Biochemist: What is the target, and what do we start from?

Structural biologist: It is a DUF4037 domain-containing protein from Cytobacillus, possibly just one domain of it. The binder is an 84-residue minibinder with three helices.

Biochemist: Here is the target sequence: MEKQVLLASLQSGIPLVGKDLFKGLRRQMDGYPTELTIYLIKEYKEVTNSWHSRYGLLERNDWYLLQQVLFSVEKNILILLFALNKEFIQHPGFKWLRKSVNALKVKPSNFLERLEKVHIGQLTMRDLQELEKLLVETYRLIERAYPEIDLNEVKQKSKLTRPKNNKQS

And here is the starting binder: HTPEEREAAGLRRVRLIAAILLYQFIQLSHADDDEAEEIVRKIRKALRELQEIAEKSNSPAVRARARTVRSLAQQLLDAYERSQ

Computed backbone of the complex, before any changes:
């Protein structure tokens, strides 16, 4: 276990200066500004290019890389959903994920159950299709809330695959 | 745009940077070494932008707010680095 600069860790440590500094910084932002939501959407709307290789990775049984790709895409989805709900992710590693996600008001229907199913048992083509659906639904929720953000290109890219080329990368 | 509109835009920008910094410090708390390096780069970029605002803005209010946010964030980053 390496060092953590968790705000809770600073709050529980000997120097309380971190707590006062954090509170001071929080006062400067005056709540969760909509511009932060927009910034995070723009920063995290694009998933890893390795997502396009997902079916090739599955077919070759490149399980370790495929799992990394899935977790990367899932992290993007979570970051987008928390930003959409104007909630900070208190644990970037997503400790207490069920509690945190259940608190989100705007999310895909049955989101957590559907996400968990991707990782139960042997990974299948249907699981990859389900994660694709969750990603597209997340983009649609963002478009509903922020029509000014053009997500058409990323939505089309999220559905693309390159089985032959991606199998060899 | 009027001086008042430019001042309001500057204050909104500094407020956004403060929110981005808070987000990054929360993320830093559970980051692995590679993630932490990237997050610290983003924090330092935000600190540089605040310094430029503090030096170049035509509004004393914007400059003062930028200095305040920069000071708070720099002290948090220093605390993080001491804990390493």

Where do they meet?

Structural biologist: On a largely hydrophobic patch of target helices and loops. Binder helix 1 lies across the target's F22, L25, M29, L36, Y39 and F88. Helix 3 covers target L21 through Q28, while helix 2 forms salt bridges to target E43 and K75. All the structures are computer models, and every binding outcome is a prediction drawn from them.

Biochemist: Each candidate is compared with the template, the best design so far. What does R to F at position 15 do?

Structural biologist: It ranks lower. The binder's R15, in helix 1, hydrogen-bonds to the backbone of target M29 and D30. Phenylalanine rests against that loop without those bonds, and binder L16 loses target L36. A rigid ring may fit this polar edge poorly, so the starting design remains the template.

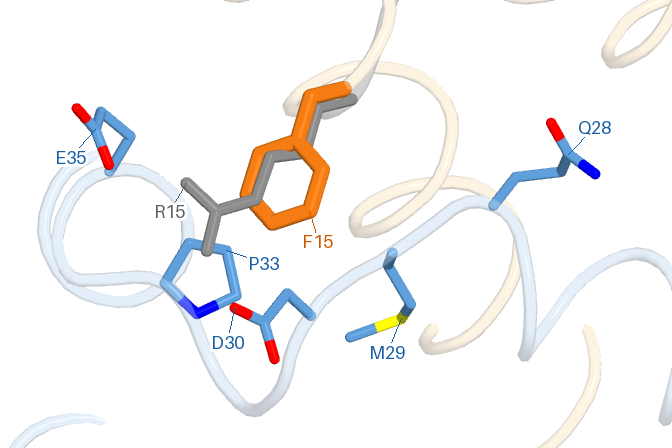
R to F at binder position 15 near target M29, D30 and P33, with the old side chain gray, the new one orange and target residues blue. Each close-up shows one of several predicted models, with close polar atoms joined by dashes; the description keeps to bonds found in a majority of the models.

Biochemist: What about L to A at position 22, with H to G at position 30?

Structural biologist: The pair is predicted to be advantageous and becomes the template. In helix 1, leucine touches target F22, L25, R26, M29 and F88, whereas alanine keeps only F22. Glycine nearly gives up histidine's contact with target P92. Lost contacts don't explain a gain. Smaller residues may let the helix settle more comfortably, but neither swap can be credited alone.

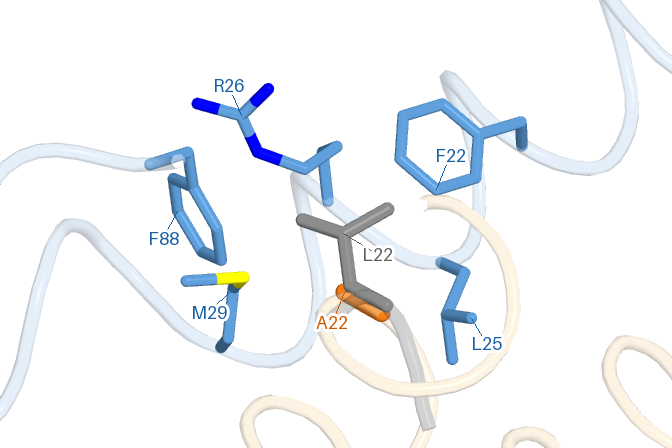
L to A at binder position 22, with target F22, L25, R26, M29 and F88.

Biochemist: Take L to R at position 16, A to M at position 19 and L to M at position 76.

Structural biologist: That ranks far lower, and the template stays. Arginine abandons leucine's packing against target E35 and L36. M19 adds target E35, but in helix 3, M76 loses target G18 and L25. Binder R15's backbone hydrogen bonds also disappear. A charge beside hydrophobic surface, or crowding at position 19, could be responsible.

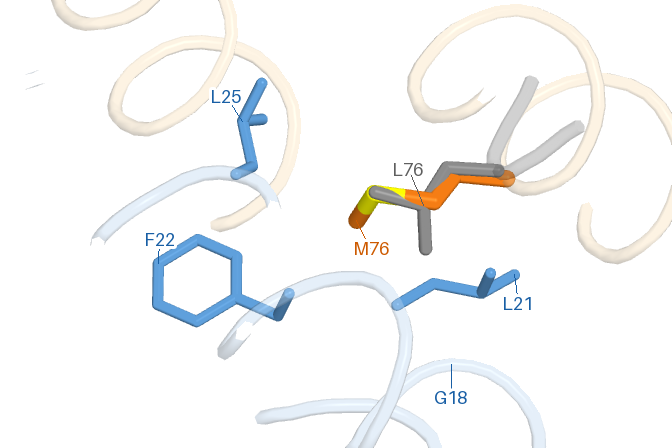
L to M at binder position 76, with target G18, L21, F22 and L25.

Biochemist: And Y to G at position 23, plus E to Q at position 35?

Structural biologist: The pair is predicted to be severely damaging and is dropped. The binder's tyrosine sits against target L40, which glycine only grazes, and Q35 loses an already faint contact with target K75. Binder Q27 gains hydrogen bonds to target Y39 and E43, but R15 loses its own. Removing the ring plausibly leaves a hollow, and glycine tends to loosen a helix.

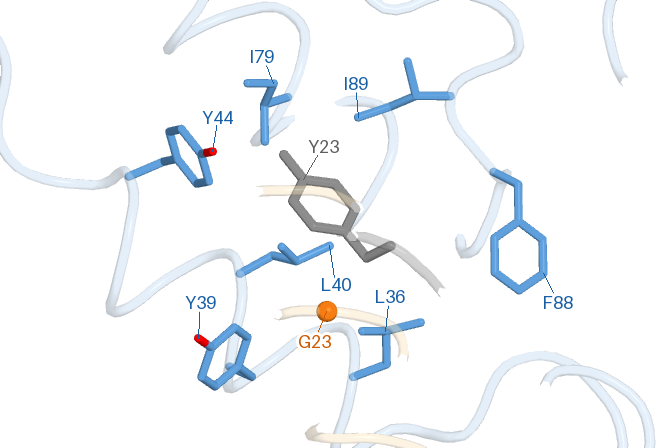
Y to G at binder position 23, with target L36, Y39 and L40.

Biochemist: How does R to T at position 15 fare?

Structural biologist: It ranks about level, so the template keeps arginine. Threonine touches only target M29 and makes neither backbone hydrogen bond. Those bonds therefore look dispensable here, which suggests that phenylalanine's trouble comes more from its bulk or shape.

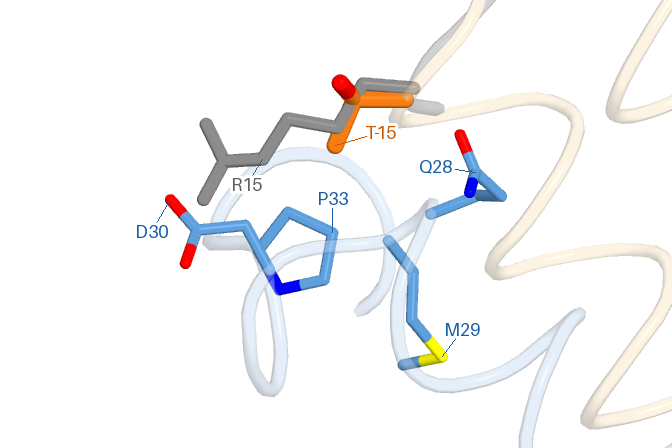
R to T at binder position 15, with target M29, D30 and P33.

Biochemist: What happens with A to F at position 46?

Structural biologist: This candidate ranks higher and is carried forward. Alanine, in helix 2, has no lasting contact with the target, while phenylalanine reaches target Y39. As this is the only swap, the gain belongs to it, probably because one aromatic ring now covers another.

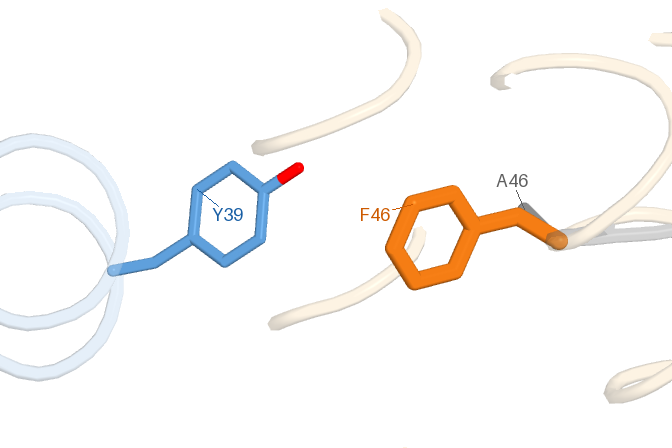
A to F at binder position 46, with target Y39.

Biochemist: Consider Y to H at position 23, Q to H at position 24 and Q to E at position 27.

Structural biologist: Together they are predicted to be advantageous, giving a new template. Tyrosine touches target L40 and F88; H23 instead nestles among L40, Y44, I79 and I89 and hydrogen-bonds to Y44. The glutamines contribute little contact, but H24 packs against and hydrogen-bonds to target Y39, and E27 does likewise with Y44. Binder I26 also gains target I89, H91 and P92, though R15 loses M29. Tyrosines offer both a ring and a hydroxyl, and this trio seems to use both.

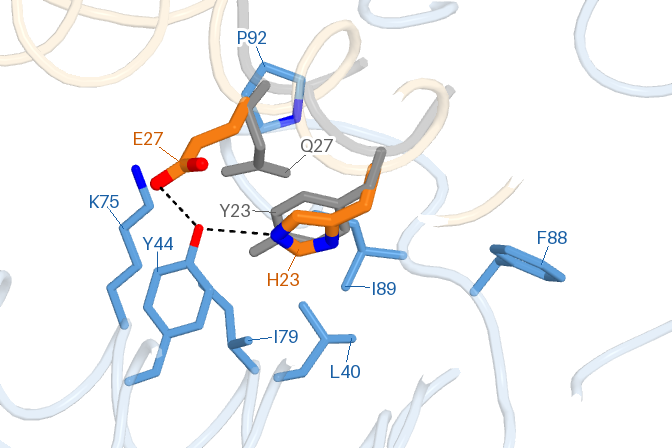
Y to H at binder position 23 and Q to E at position 27, with target L40, Y44, I79 and I89.

Biochemist: Suppose we have E to L at position 27 and E to D at position 35.

Structural biologist: They are predicted to be tolerated, with no gain, so the template stands. Leucine still leans on target Y44 without glutamate's hydrogen bond, and the shorter D35 loses a marginal contact with target K75. Binder H23 and I26 both lose target I89. Apparently neither that hydrogen bond nor the K75 contact is essential.

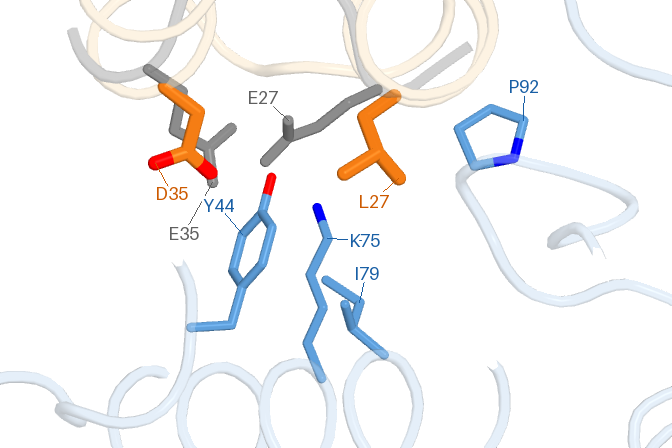
E to L at binder position 27 and E to D at position 35, with target Y44 and K75.

Biochemist: How about A to V at position 18, F to L at position 46 and L to F at position 72?

Structural biologist: The combination ranks lower and is set aside. V18 in helix 1 and F72 in helix 3 keep the old contacts and both add target L25, which binder L76 loses. L46 fails to reach target Y39. Losing that ring contact is a likely cost, given what phenylalanine brings there, though crowding around target L25 may contribute.

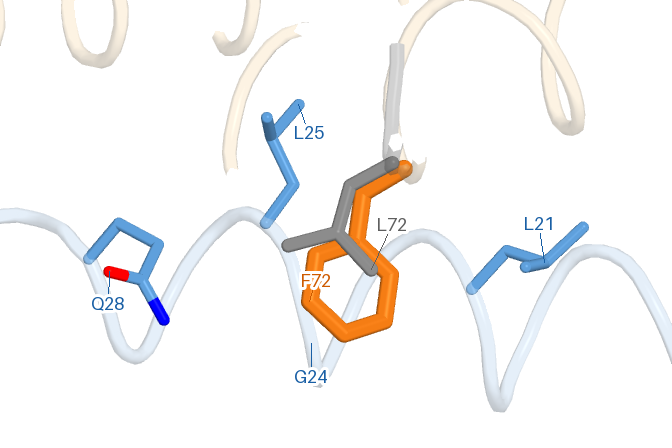
L to F at binder position 72, with target L21, G24, L25 and Q28.

Biochemist: What does L to A at position 76 do?

Structural biologist: It is predicted to be damaging, so leucine stays. The binder's L76 spans target G18, L21, F22 and L25, while alanine just brushes L21. Helix 3 seems to need a sizeable hydrophobic side chain to fill this patch.

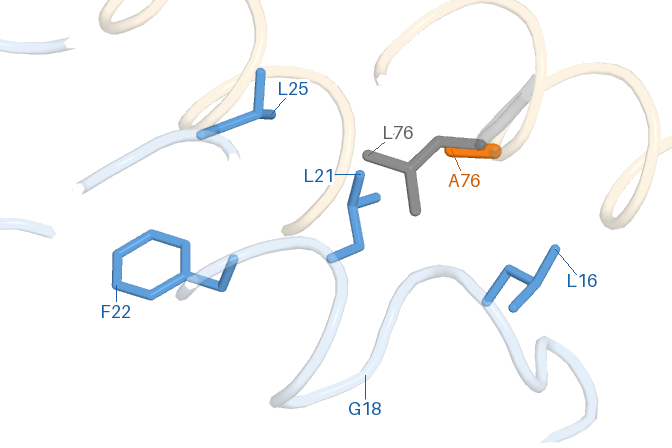
L to A at binder position 76, with target G18, L21, F22 and L25.

Biochemist: And I to L at position 26?

Structural biologist: The ranking hardly moves, and isoleucine is retained. Both side chains lie against target I89, H91 and P92, with leucine trading F22 for Q90. This loop appears to accept either branching pattern.

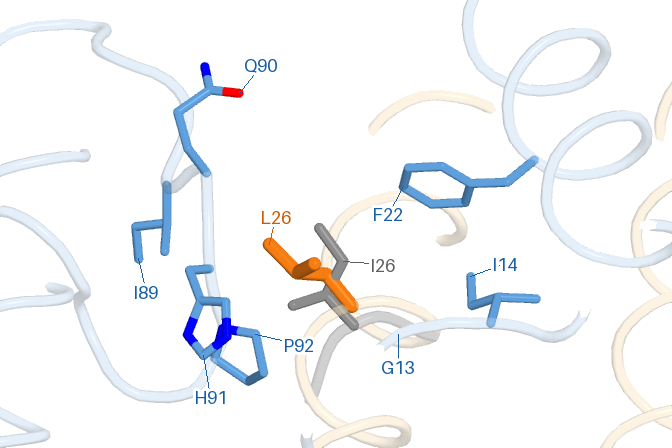
I to L at binder position 26, with target F22, I89, Q90, H91 and P92.

Biochemist: Take R to M at position 65, R to Y at position 82 and S to I at position 83.

Structural biologist: These helix 3 swaps are predicted to be neutral and are not kept. Methionine skims target Q28 as arginine does, and positions 82 and 83 make no stable target contact before or after. The added hydrophobic surface presumably has little to bury itself against.

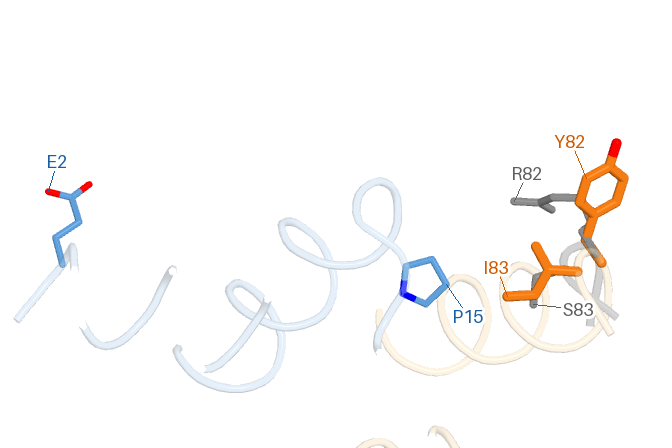
R to Y at binder position 82 and S to I at position 83, with target E2 and P15.

Biochemist: What about H to F at position 23?

Structural biologist: It ranks alongside the template, which keeps histidine. Phenylalanine contacts the same target residues, L40, Y44, I79 and I89, without the hydrogen bond to Y44. Filling this pocket with a ring seems to matter more than that bond, consistent with the glycine candidate.

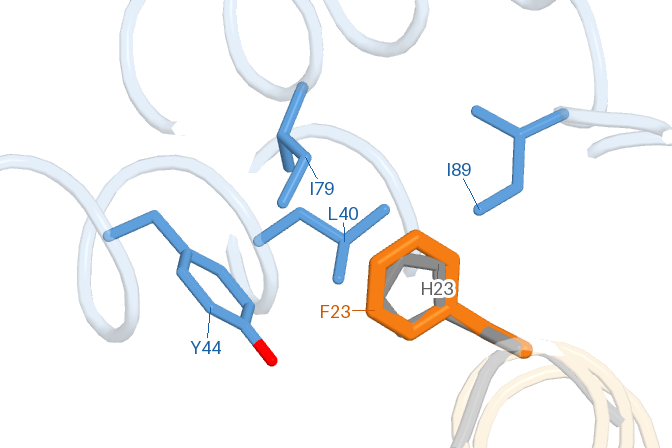
H to F at binder position 23, with target L40, Y44, I79 and I89.

Biochemist: And F to L at position 25, I to L at position 26 and E to P at position 37?

Structural biologist: The set is predicted to be tolerated but leaves the template unchanged. Leucine at binder position 25 only grazes target F22 and L25, where phenylalanine packs. Binder A22 and L72 pick up target L25, perhaps compensating. L26 gains target Q90 and loses F22 and H91, while position 37 in helix 2 stays out of contact.

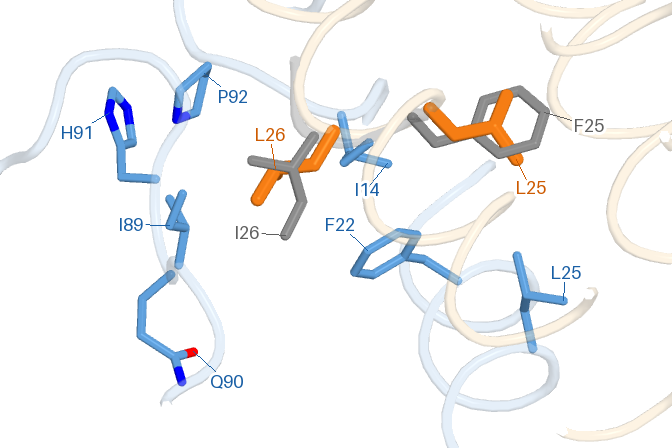
F to L at binder position 25 and I to L at position 26, with target F22, L25, I89, Q90 and P92.

Biochemist: How do A to V at position 19 and R to W at position 65 fare?

Structural biologist: They rank much lower and are discarded. Valine keeps alanine's contact with target M29 but exchanges F88 for L36. Tryptophan presses on target L25 and Q28, where arginine scarcely reaches Q28. The binder shifts position, with its A18 losing target Q28 and its A22 losing target F22. Either larger side chain could be pushing it aside.

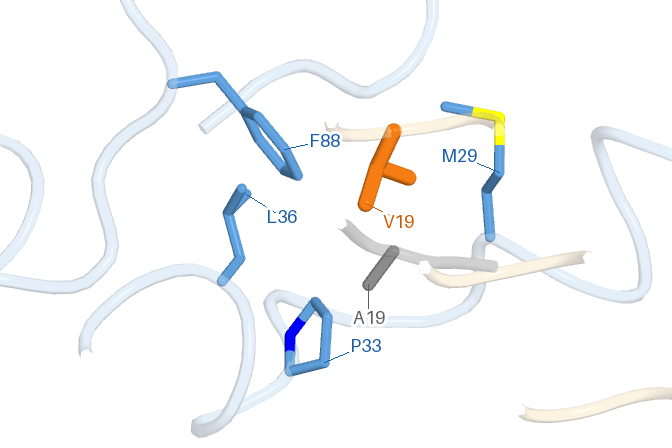
A to V at binder position 19, with target M29, P33, L36 and F88.

Biochemist: What about Q to L at position 75?

Structural biologist: It makes no real difference to the ranking, so glutamine stays. Both side chains rest on target L21 from helix 3, and glutamine's methylene groups may already supply enough nonpolar surface.

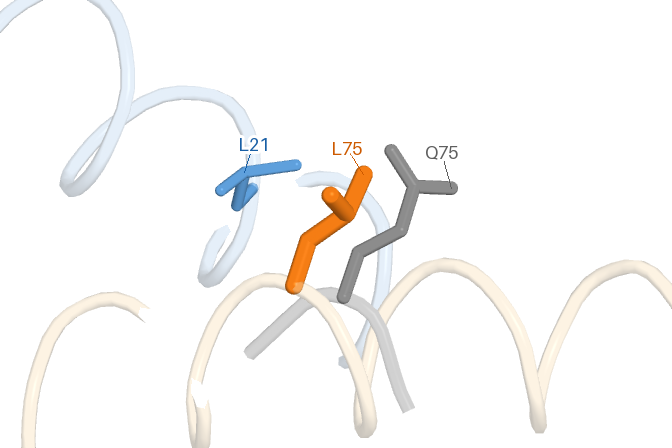
Q to L at binder position 75, with target L21.

Biochemist: Which design comes out best overall?

Structural biologist: The template carrying A22, H23, H24, E27, G30 and F46. It ranks far higher than the start, and its interface is predicted with confidence.

Its sequence is: HTPEEREAAGLRRVRLIAAILAHHFIELSGADDDEAEEIVRKIRKFLRELQEIAEKSNSPAVRARARTVRSLAQQLLDAYERSQ

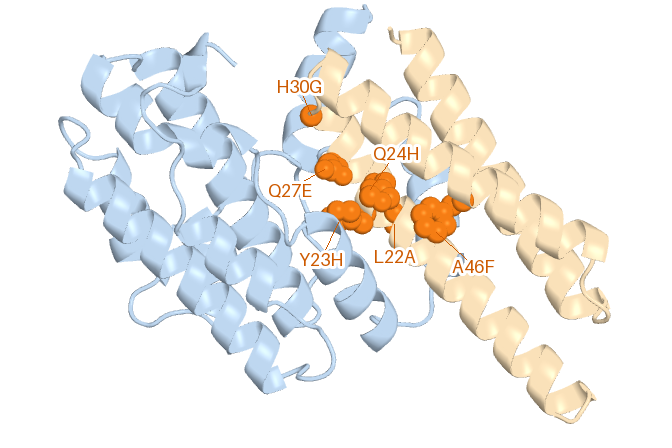
The whole final complex, with the target pale blue, the binder pale orange and side chains that differ from the start as orange spheres.

Biochemist: So what does this target want from a binder?

Structural biologist: The predictions favor a closely seated helix 1, with small residues at binder positions 18, 19 and 22, facing target M29 and F22, although that evidence comes from combined swaps. They favor a ring at 23 among target L40, Y44, I79 and I89, and isoleucine or leucine at 26 against the loop around target P92. The clearest individual preferences are phenylalanine at 46 over target Y39 and leucine at 76 beside target L21, F22 and L25. Binder H24 and E27 engage the target's tyrosines, but the hydrogen bonds to Y44 look individually optional.

The models argue against phenylalanine at binder position 15 and alanine at 76. With less certainty, they also disfavor arginine at 16, glycine at 23 and extra bulk at 19, since each appears in a combination that ranks far lower.